Redesigning an antibody against a DUF4926 protein

The target is a DUF4926 domain-containing protein from Cyanophyceae: MKVKLYDQIQTLVDVSSDFNDRPIPSGTIGTIVECYTHPEEGYAVDLRIANPALIGEATYENVILQPEQFIVIPQPAKIIAS

The starting antibody Fv, numbered sequentially along its heavy (H:) and light (L:) chains, is: VH: QVQLQQSGAELVKPGASVKLSCKASGYSFTDSNLYWVKQRPGQGLEWIGEIIPGLGVTNFNEKFKSKATLTVDKSSSTAYMQLSSLTSEDSAVYYCTRRRVFRYWGQGTLVTVSA VL: DIQMTQSPASLSVSVGETVTITCRASENLHGQLAWYQQKQGKSPQLLVYAPAILADGVPSRFSGSGSGTQYSLKINSLQSEDFGSYYCQHYSFFQRTFGGGTKLEIK

The two are predicted to dock like this:
Amino acid sequence: MKVKLYDQIQTLVDVSSDFNDRPIPSGTIGTIVECYTHPEEGYAVDLRIANPALIGEATYENVILQPEQFIVIPQPAKIIAS
Amino acid sequence: QVQLQQSGAELVKPGASVKLSCKASGYSFTDSNLYWVKQRPGQGLEWIGEIIPGLGVTNFNEKFKSKATLTVDKSSSTAYMQLSSLTSEDSAVYYCTRRRVFRYWGQGTLVTVSA
Amino acid sequence: DIQMTQSPASLSVSVGETVTITCRASENLHGQLAWYQQKQGKSPQLLVYAPAILADGVPSRFSGSGSGTQYSLKINSLQSEDFGSYYCQHYSFFQRTFGGGTKLEIK
């Protein structure tokens, strides 16, 4: 698969929220935090959700996505905090 | 409305197995994880494990890894938990819940293990 | 595994009092903590998550607070419907450990 841990992704579909009945809209940015291959391919992703109470703040929601539900955002080579 | 309808009470003998069901309605079954929670009479809540219905992936509390088996039938939107090698310690109410934060709960299934 | 220690185990209090229940984790939870209420004979119900956001329909006399490894649920001006059991629970990644619970009884 072309997807790996810590890849940045953008969702292509609305995603159900664990916390309320408002969907997390398509286009939401997230980070791959777990990759599954069996029994089926899937990914745990930390999605960055705008904080509705504080403009400019964000919360994070972990969701499970199938590979068709997102695209990987190309990232430049970077220095991981050492 | 989101609903989790659990199967009826079970009276079983030690050493046997039991299979509990949790039928989901009011949402897309594969859109969220489904969890199982144990509560012994007069005691607190224990998380058993989760199943990711769209993937079939399971994750368990280590205490229950050899006790419980989680499966789903996507066509009927039903999750199952099989408990094996039953003892009196397994006598409890078992809940299914939806989501990683347990916002939606089934009504519970009482399992009584007695000789 | 992350261990959760909840205190006190029980409280005997009167309507109108204010109580605080605490939950301590063995590791930083990063605010991924929820509180549940369970009334006698009923399924638990979500009260608070993240750790200060009230679930829909929860009265404002409930409030959550905390960060890191220490979290609290506060109930101002207790009402008769608030008696029951309360549980904290972390939901970090794939672990879902509950605290031991707090039984809130009428004095």

Every structure and outcome here reflects a computer model's view of the interface rather than a laboratory measurement.

The first design is H:R103I + L:F94K. H:Arg103 hydrogen bonds to the backbone of target Phe19, and L:Phe94 rests against target Glu34 and Tyr36. Is the variant worse at binding than the parent sequence? No, it is predicted to be equivalent. The isoleucine leans on target Phe19 and the lysine forms a salt bridge with target Glu34, so new interactions may simply offset the old ones. The parent sequence stays, as it does unless a design beats it.

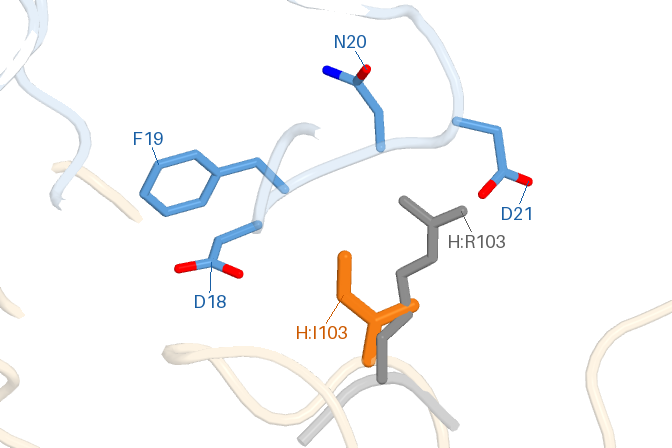
H:R103I beside target Asp18 through Asp21, with the old side chain gray, the new one orange and target residues blue. The close-ups each come from a single predicted structure, whose polar contacts are dashed; the discussion ignores those that don't recur across predictions.

Does H:Y104F + L:Y91D, which changes a hydrogen bond partner of target Asp21 and a ring lying against target Phe19, leave binding better or worse? Neither, in the prediction. Phenylalanine lacks the hydroxyl for that bond, and the short aspartate only grazes target Phe19. Neither tyrosine appears indispensable here.

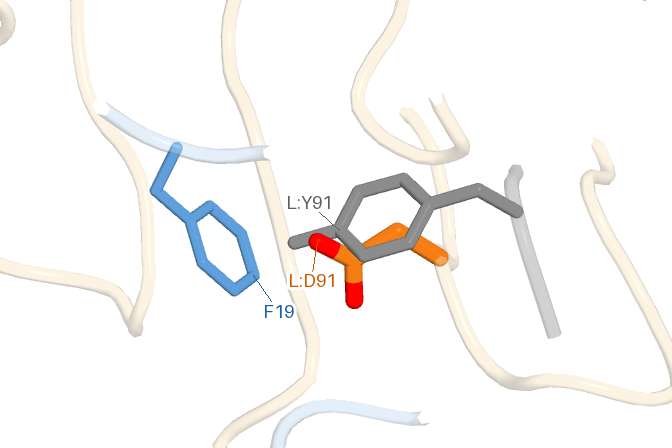
L:Y91D beside target Phe19.

H:R103L + L:A52S + L:F94K revisits the arginine bonded to target Phe19 and the ring on target Glu34 and Tyr36, adding an alanine with no steady contact. Does it weaken or strengthen the grip? The modelled grip is essentially unchanged. Leucine meets target Phe19 and Asn20, serine brushes target Leu54, and lysine again pairs with target Glu34. Surface salt bridges often gain little, because both charges must shed water.

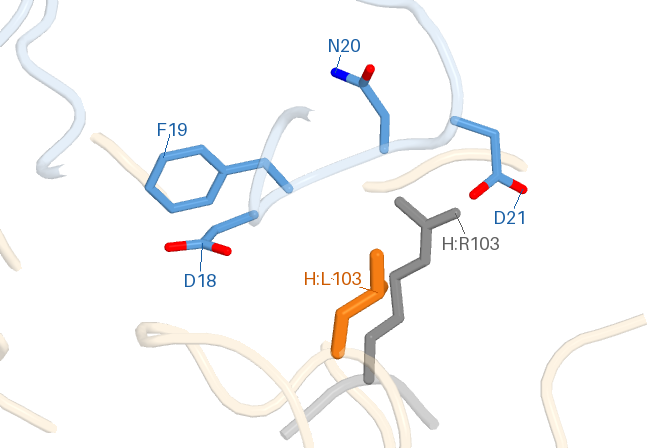
H:R103L beside target Asp18 through Asp21.

L:F93V + L:F94K removes adjacent rings, one skimming target Val33 and the other on target Glu34 and Tyr36. How does it fare against the parent sequence? About equally, by prediction. Valine finds no lasting partner, while lysine lies along target Glu34 and pairs with its charge, perhaps making up for the lost aromatic contact.

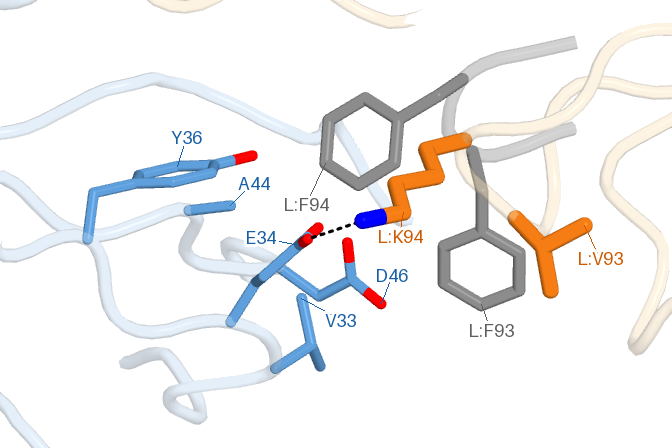
L:F93V + L:F94K near target Val33, Glu34 and Tyr36.

In H:L55N + H:R98E + L:F94Y, the outgoing leucine sits against target Gly42 and Ile64, the arginine has no steady target contact, and the phenylalanine meets target Glu34 and Tyr36. What happens to affinity? It is predicted to fall. The model cannot place this antibody reliably, so its contacts are unknown. A polar asparagine may suit target Ile64 poorly, though reversing a charge at the base of heavy CDR3 could also matter.

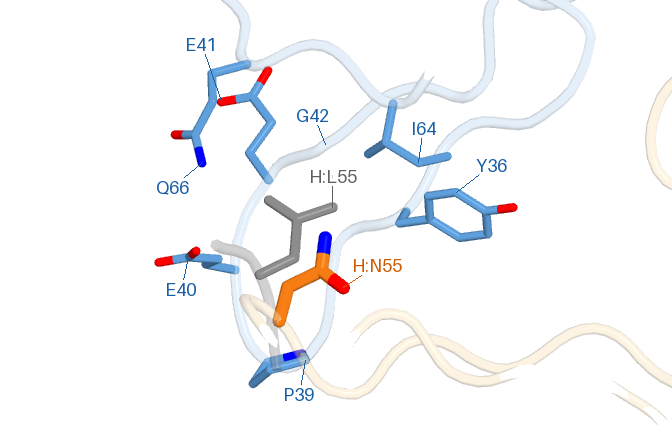
H:L55N near target Tyr36, Gly42 and Ile64.

H:R103T + L:H30K replaces the arginine bonded to target Phe19 and a histidine with no stable target partner. Which binds more strongly, this design or the parent sequence? They look equivalent in the model. Neither new residue holds on to the target, but H:Arg99 gains a salt bridge to target Asp21, possibly covering the loss.

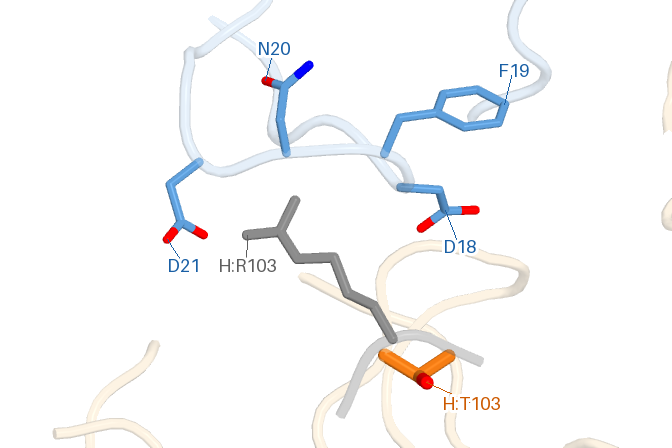
H:R103T beside target Asp18 through Asp21.

H:V57I + H:R100G + L:F94E changes a valine on target Tyr36, an arginine hydrogen bonded to target Asp18 and Asn62, and the ring on target Glu34 and Tyr36. Is it a worse binder? No, predicted binding is comparable. Isoleucine keeps the contact with target Tyr36, glutamate hydrogen bonds to that same tyrosine, and glycine gives up the arginine's interactions. Either H:Arg100 matters less than its contacts suggest, or the other replacements compensate.

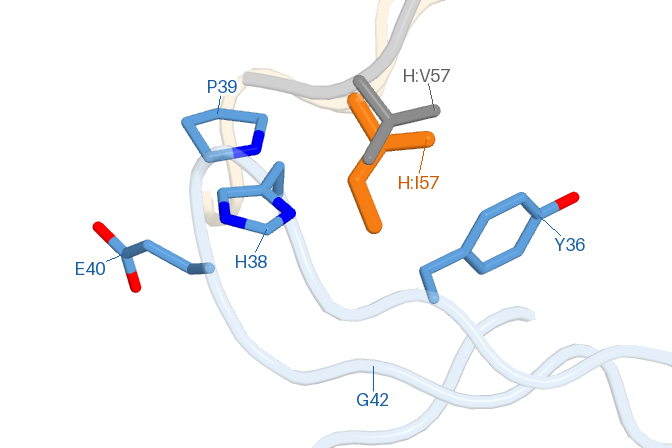
H:V57I near target Tyr36, His38 and Pro39.

Next comes H:G54R + H:L55T + H:V101H. The glycine grazes target Glu40 and Gln66, the leucine covers target Gly42 and Ile64, and the valine meets target Phe19. Is binding better or worse? Worse, the model predicts, and no dependable bound arrangement emerges. Making two hydrophobic contacts more polar is a plausible cause, but the added arginine cannot be excluded.

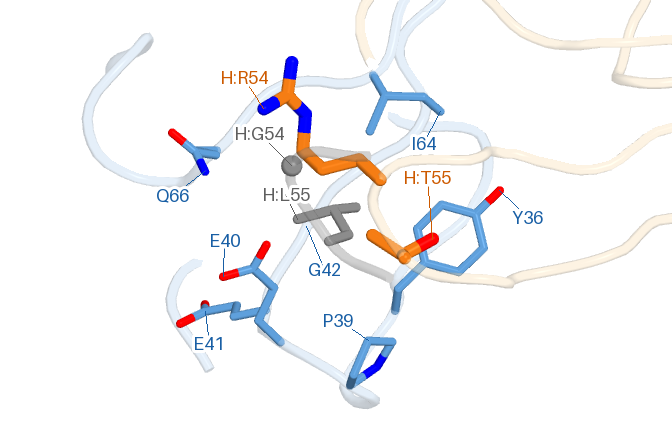
H:G54R + H:L55T near target Glu40, Gly42, Ile64 and Gln66.

H:G54Y + L:F94W enlarges both the glycine near target Glu40 and Gln66 and the ring on target Glu34 and Tyr36. Does the grip loosen or tighten? It is expected to stay much the same. Tyrosine settles against target Glu40 and Gln66 and hydrogen bonds to the backbone of target Glu41, while tryptophan makes no steady contact. There seems to be room at H:54, although any gain may be cancelled at L:94.

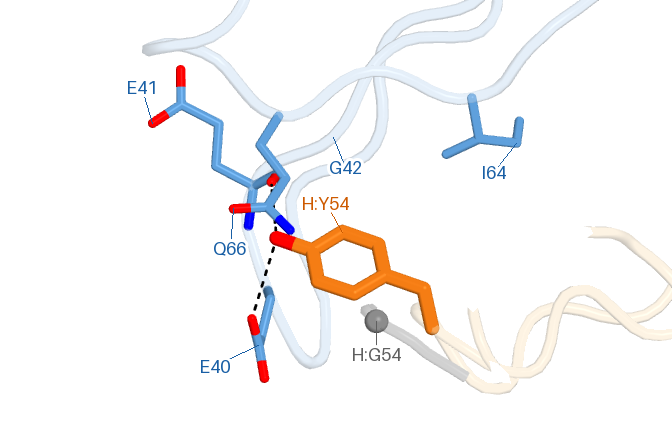
H:G54Y near target Glu40, Glu41 and Gln66.

How does H:L55R + H:Y104H fare, replacing the leucine on target Gly42 and Ile64 and the tyrosine bonded to target Asp21? It is predicted to fare worse than the parent sequence, with its placement too uncertain to read contacts. An earlier design tolerates losing the H:Tyr104 bond, so suspicion leans toward the loss of leucine, even though arginine brings a positive charge near acidic target residues.

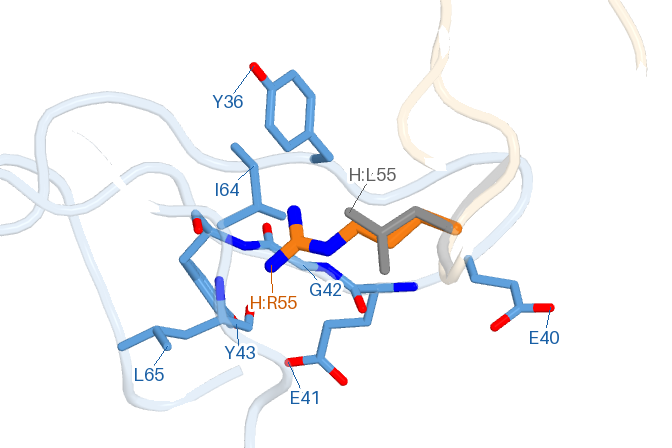
H:L55R, laid onto the parent sequence's pose, near target Glu40, Gly42 and Ile64.

H:R103I + L:H30K again exchanges the arginine bonded to target Phe19 and the histidine without a steady contact. What does this do to affinity? Nothing meaningful, by prediction. Isoleucine rests on target Phe19 and lysine remains unengaged. Hydrophobic contact at H:103 seems about as useful as the original hydrogen bond.

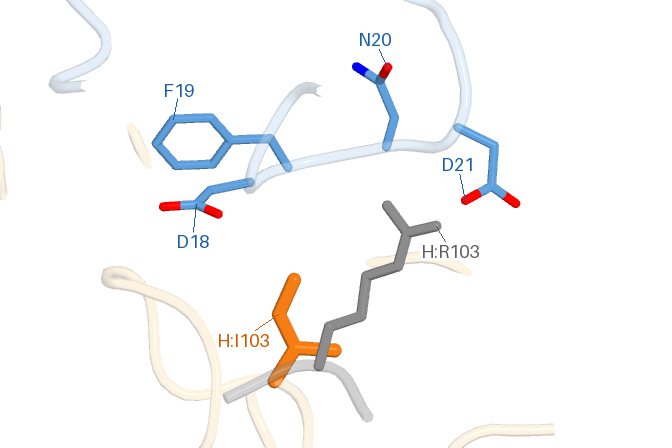
H:R103I beside target Asp18 through Asp21.

H:R103K + L:Y49P + L:Y91F alters three neighbours of target Phe19: the arginine bonded to its backbone and two tyrosines pressed against it. Which sequence binds more strongly? The parent sequence, according to the model, which finds no convincing fit for the variant. Proline is a reasonable suspect, since it removes a ring and can distort a framework strand, but it is not tested alone.

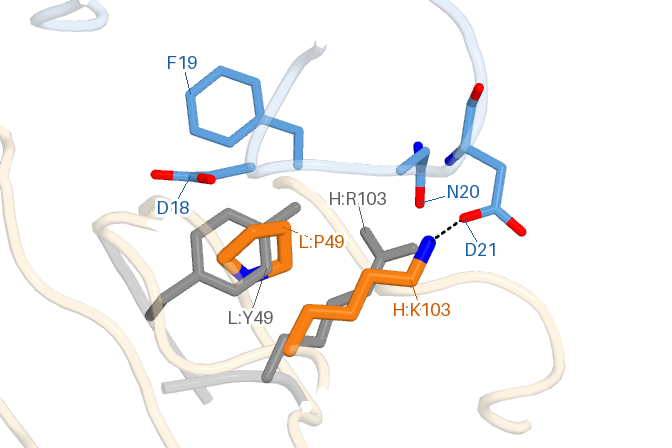
H:R103K + L:Y49P beside target Asp18 through Asp21.

Is H:L55H + H:R103K, replacing the leucine on target Gly42 and Ile64 and the arginine bonded to target Phe19, worse at binding? Yes, it is predicted to be worse, and its contacts are unresolved. Flat, polar histidine may fit the leucine's site badly. H:103 accepts several other residues, but both designs with lysine there lose, so the blame stays uncertain.

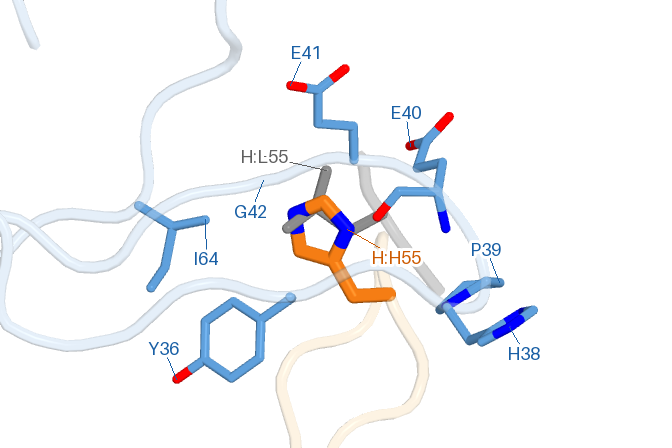
H:L55H near target Tyr36, Gly42 and Ile64.

H:L55V + H:R99L + H:R100Y shortens the leucine on target Gly42 and Ile64 and removes two arginines. H:Arg99 bonds to the backbone of target Ser17 and pairs with target Asp18, while H:Arg100 engages target Asp18 and Asn62. Does binding end up better or worse? Worse in the prediction, with no trustworthy complex to inspect. Removing two positive charges beside an acidic loop could be costly, and valine may not reach as far as needed.

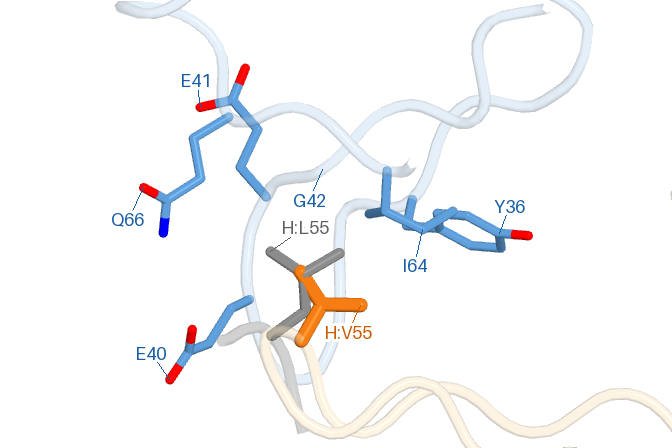
H:L55V near target Tyr36, Gly42 and Ile64.

H:R100H + H:R103L + L:Y49I replaces the arginine on target Asp18 and Asn62, along with an arginine and a tyrosine that both contact target Phe19. How does it compare? It is expected to bind less well, and the model cannot settle its position. Since H:R103L is tolerated in another design, the histidine or the missing L:Tyr49 ring seems the likelier cause.

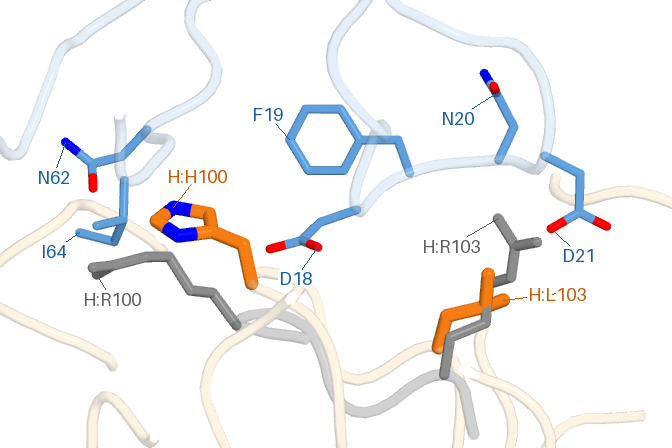
H:R100H + H:R103L near target Asp18, Phe19 and Asn62.

In H:G54I + H:G56N + L:Q32L, the first glycine skims target Glu40 and Gln66, the second skims target Pro39, and the glutamine has no steady contact. What does this do to affinity? It raises predicted affinity greatly, and the design becomes the parent sequence. H:Ile54 now lies against target Gln66 and H:Asn56 against target Pro39, while L:Leu32 brushes target Thr59 and Tyr60. Elsewhere, H:Leu55 reaches target Tyr36, L:Ala50 meets target Thr59, and L:Phe93 takes over target Glu34 from L:Phe94. Adding side chains on both sides of the retained leucine probably fills empty space and may stiffen the loop, though no single replacement can be credited.

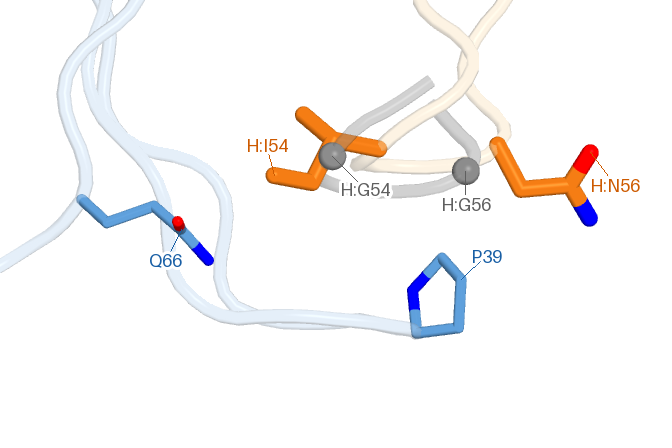
H:G54I + H:G56N beside target Pro39 and Gln66.

H:V101G + L:A52S acts on this new parent sequence, where the valine only grazes target Asp18 and the alanine target Leu54. Which binds more strongly? The variant is predicted to, and both replacements are carried forward. Glycine makes no steady contact and serine still just brushes target Leu54, so their own contacts do not explain the gain. H:Arg100, however, acquires a salt bridge to target Asp18, perhaps because a flexible neighbour lets it turn toward the charge.

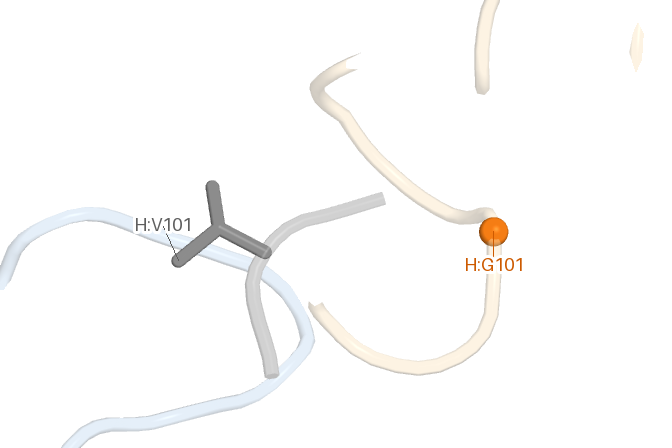
H:V101G, with the previous binder laid onto the new pose and no target residue close enough to draw.

The best design overall is H:G54I + H:G56N + H:V101G + L:Q32L + L:A52S, predicted with a confident interface and far better binding than the start: VH: QVQLQQSGAELVKPGASVKLSCKASGYSFTDSNLYWVKQRPGQGLEWIGEIIPILNVTNFNEKFKSKATLTVDKSSSTAYMQLSSLTSEDSAVYYCTRRRGFRYWGQGTLVTVSA VL: DIQMTQSPASLSVSVGETVTITCRASENLHGLLAWYQQKQGKSPQLLVYAPSILADGVPSRFSGSGSGTQYSLKINSLQSEDFGSYYCQHYSFFQRTFGGGTKLEIK

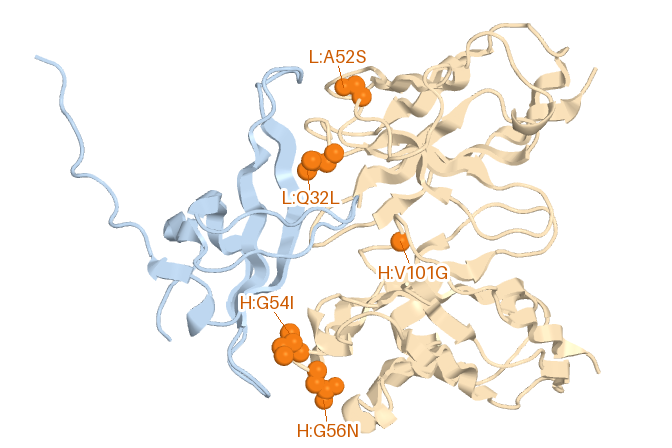
The final complex, with the target pale blue, the binder pale orange and side chains that differ from the start as orange spheres.

Against this target, the predictions favor a largely hydrophobic heavy CDR2. H:Leu55 lies across target Tyr36, Glu40, Gly42 and Ile64, supported by H:Ile52 and H:Val57. The largest gain comes with isoleucine at H:54 and asparagine at H:56, together with leucine at L:32.

They also favor positive charges and hydrogen bond donors facing target Asp18 and Asp21, supplied by H:Arg99, H:Arg100, H:Arg103 and H:Tyr104, with a further benefit from glycine at H:101 paired with serine at L:52. Aromatic H:Phe102, L:Tyr49 and L:Tyr91 surround target Phe19, and L:Phe93 covers the patch around target Val33, Glu34 and Tyr36.

The predictions argue against replacing H:Leu55 or L:Tyr49, or removing H:Arg99 and H:Arg100 together. Every such design loses, although each carries other replacements too. H:103 and L:94 accept several chemistries without a predicted gain, so filling space beside existing contacts looks more promising than trading one contact for another.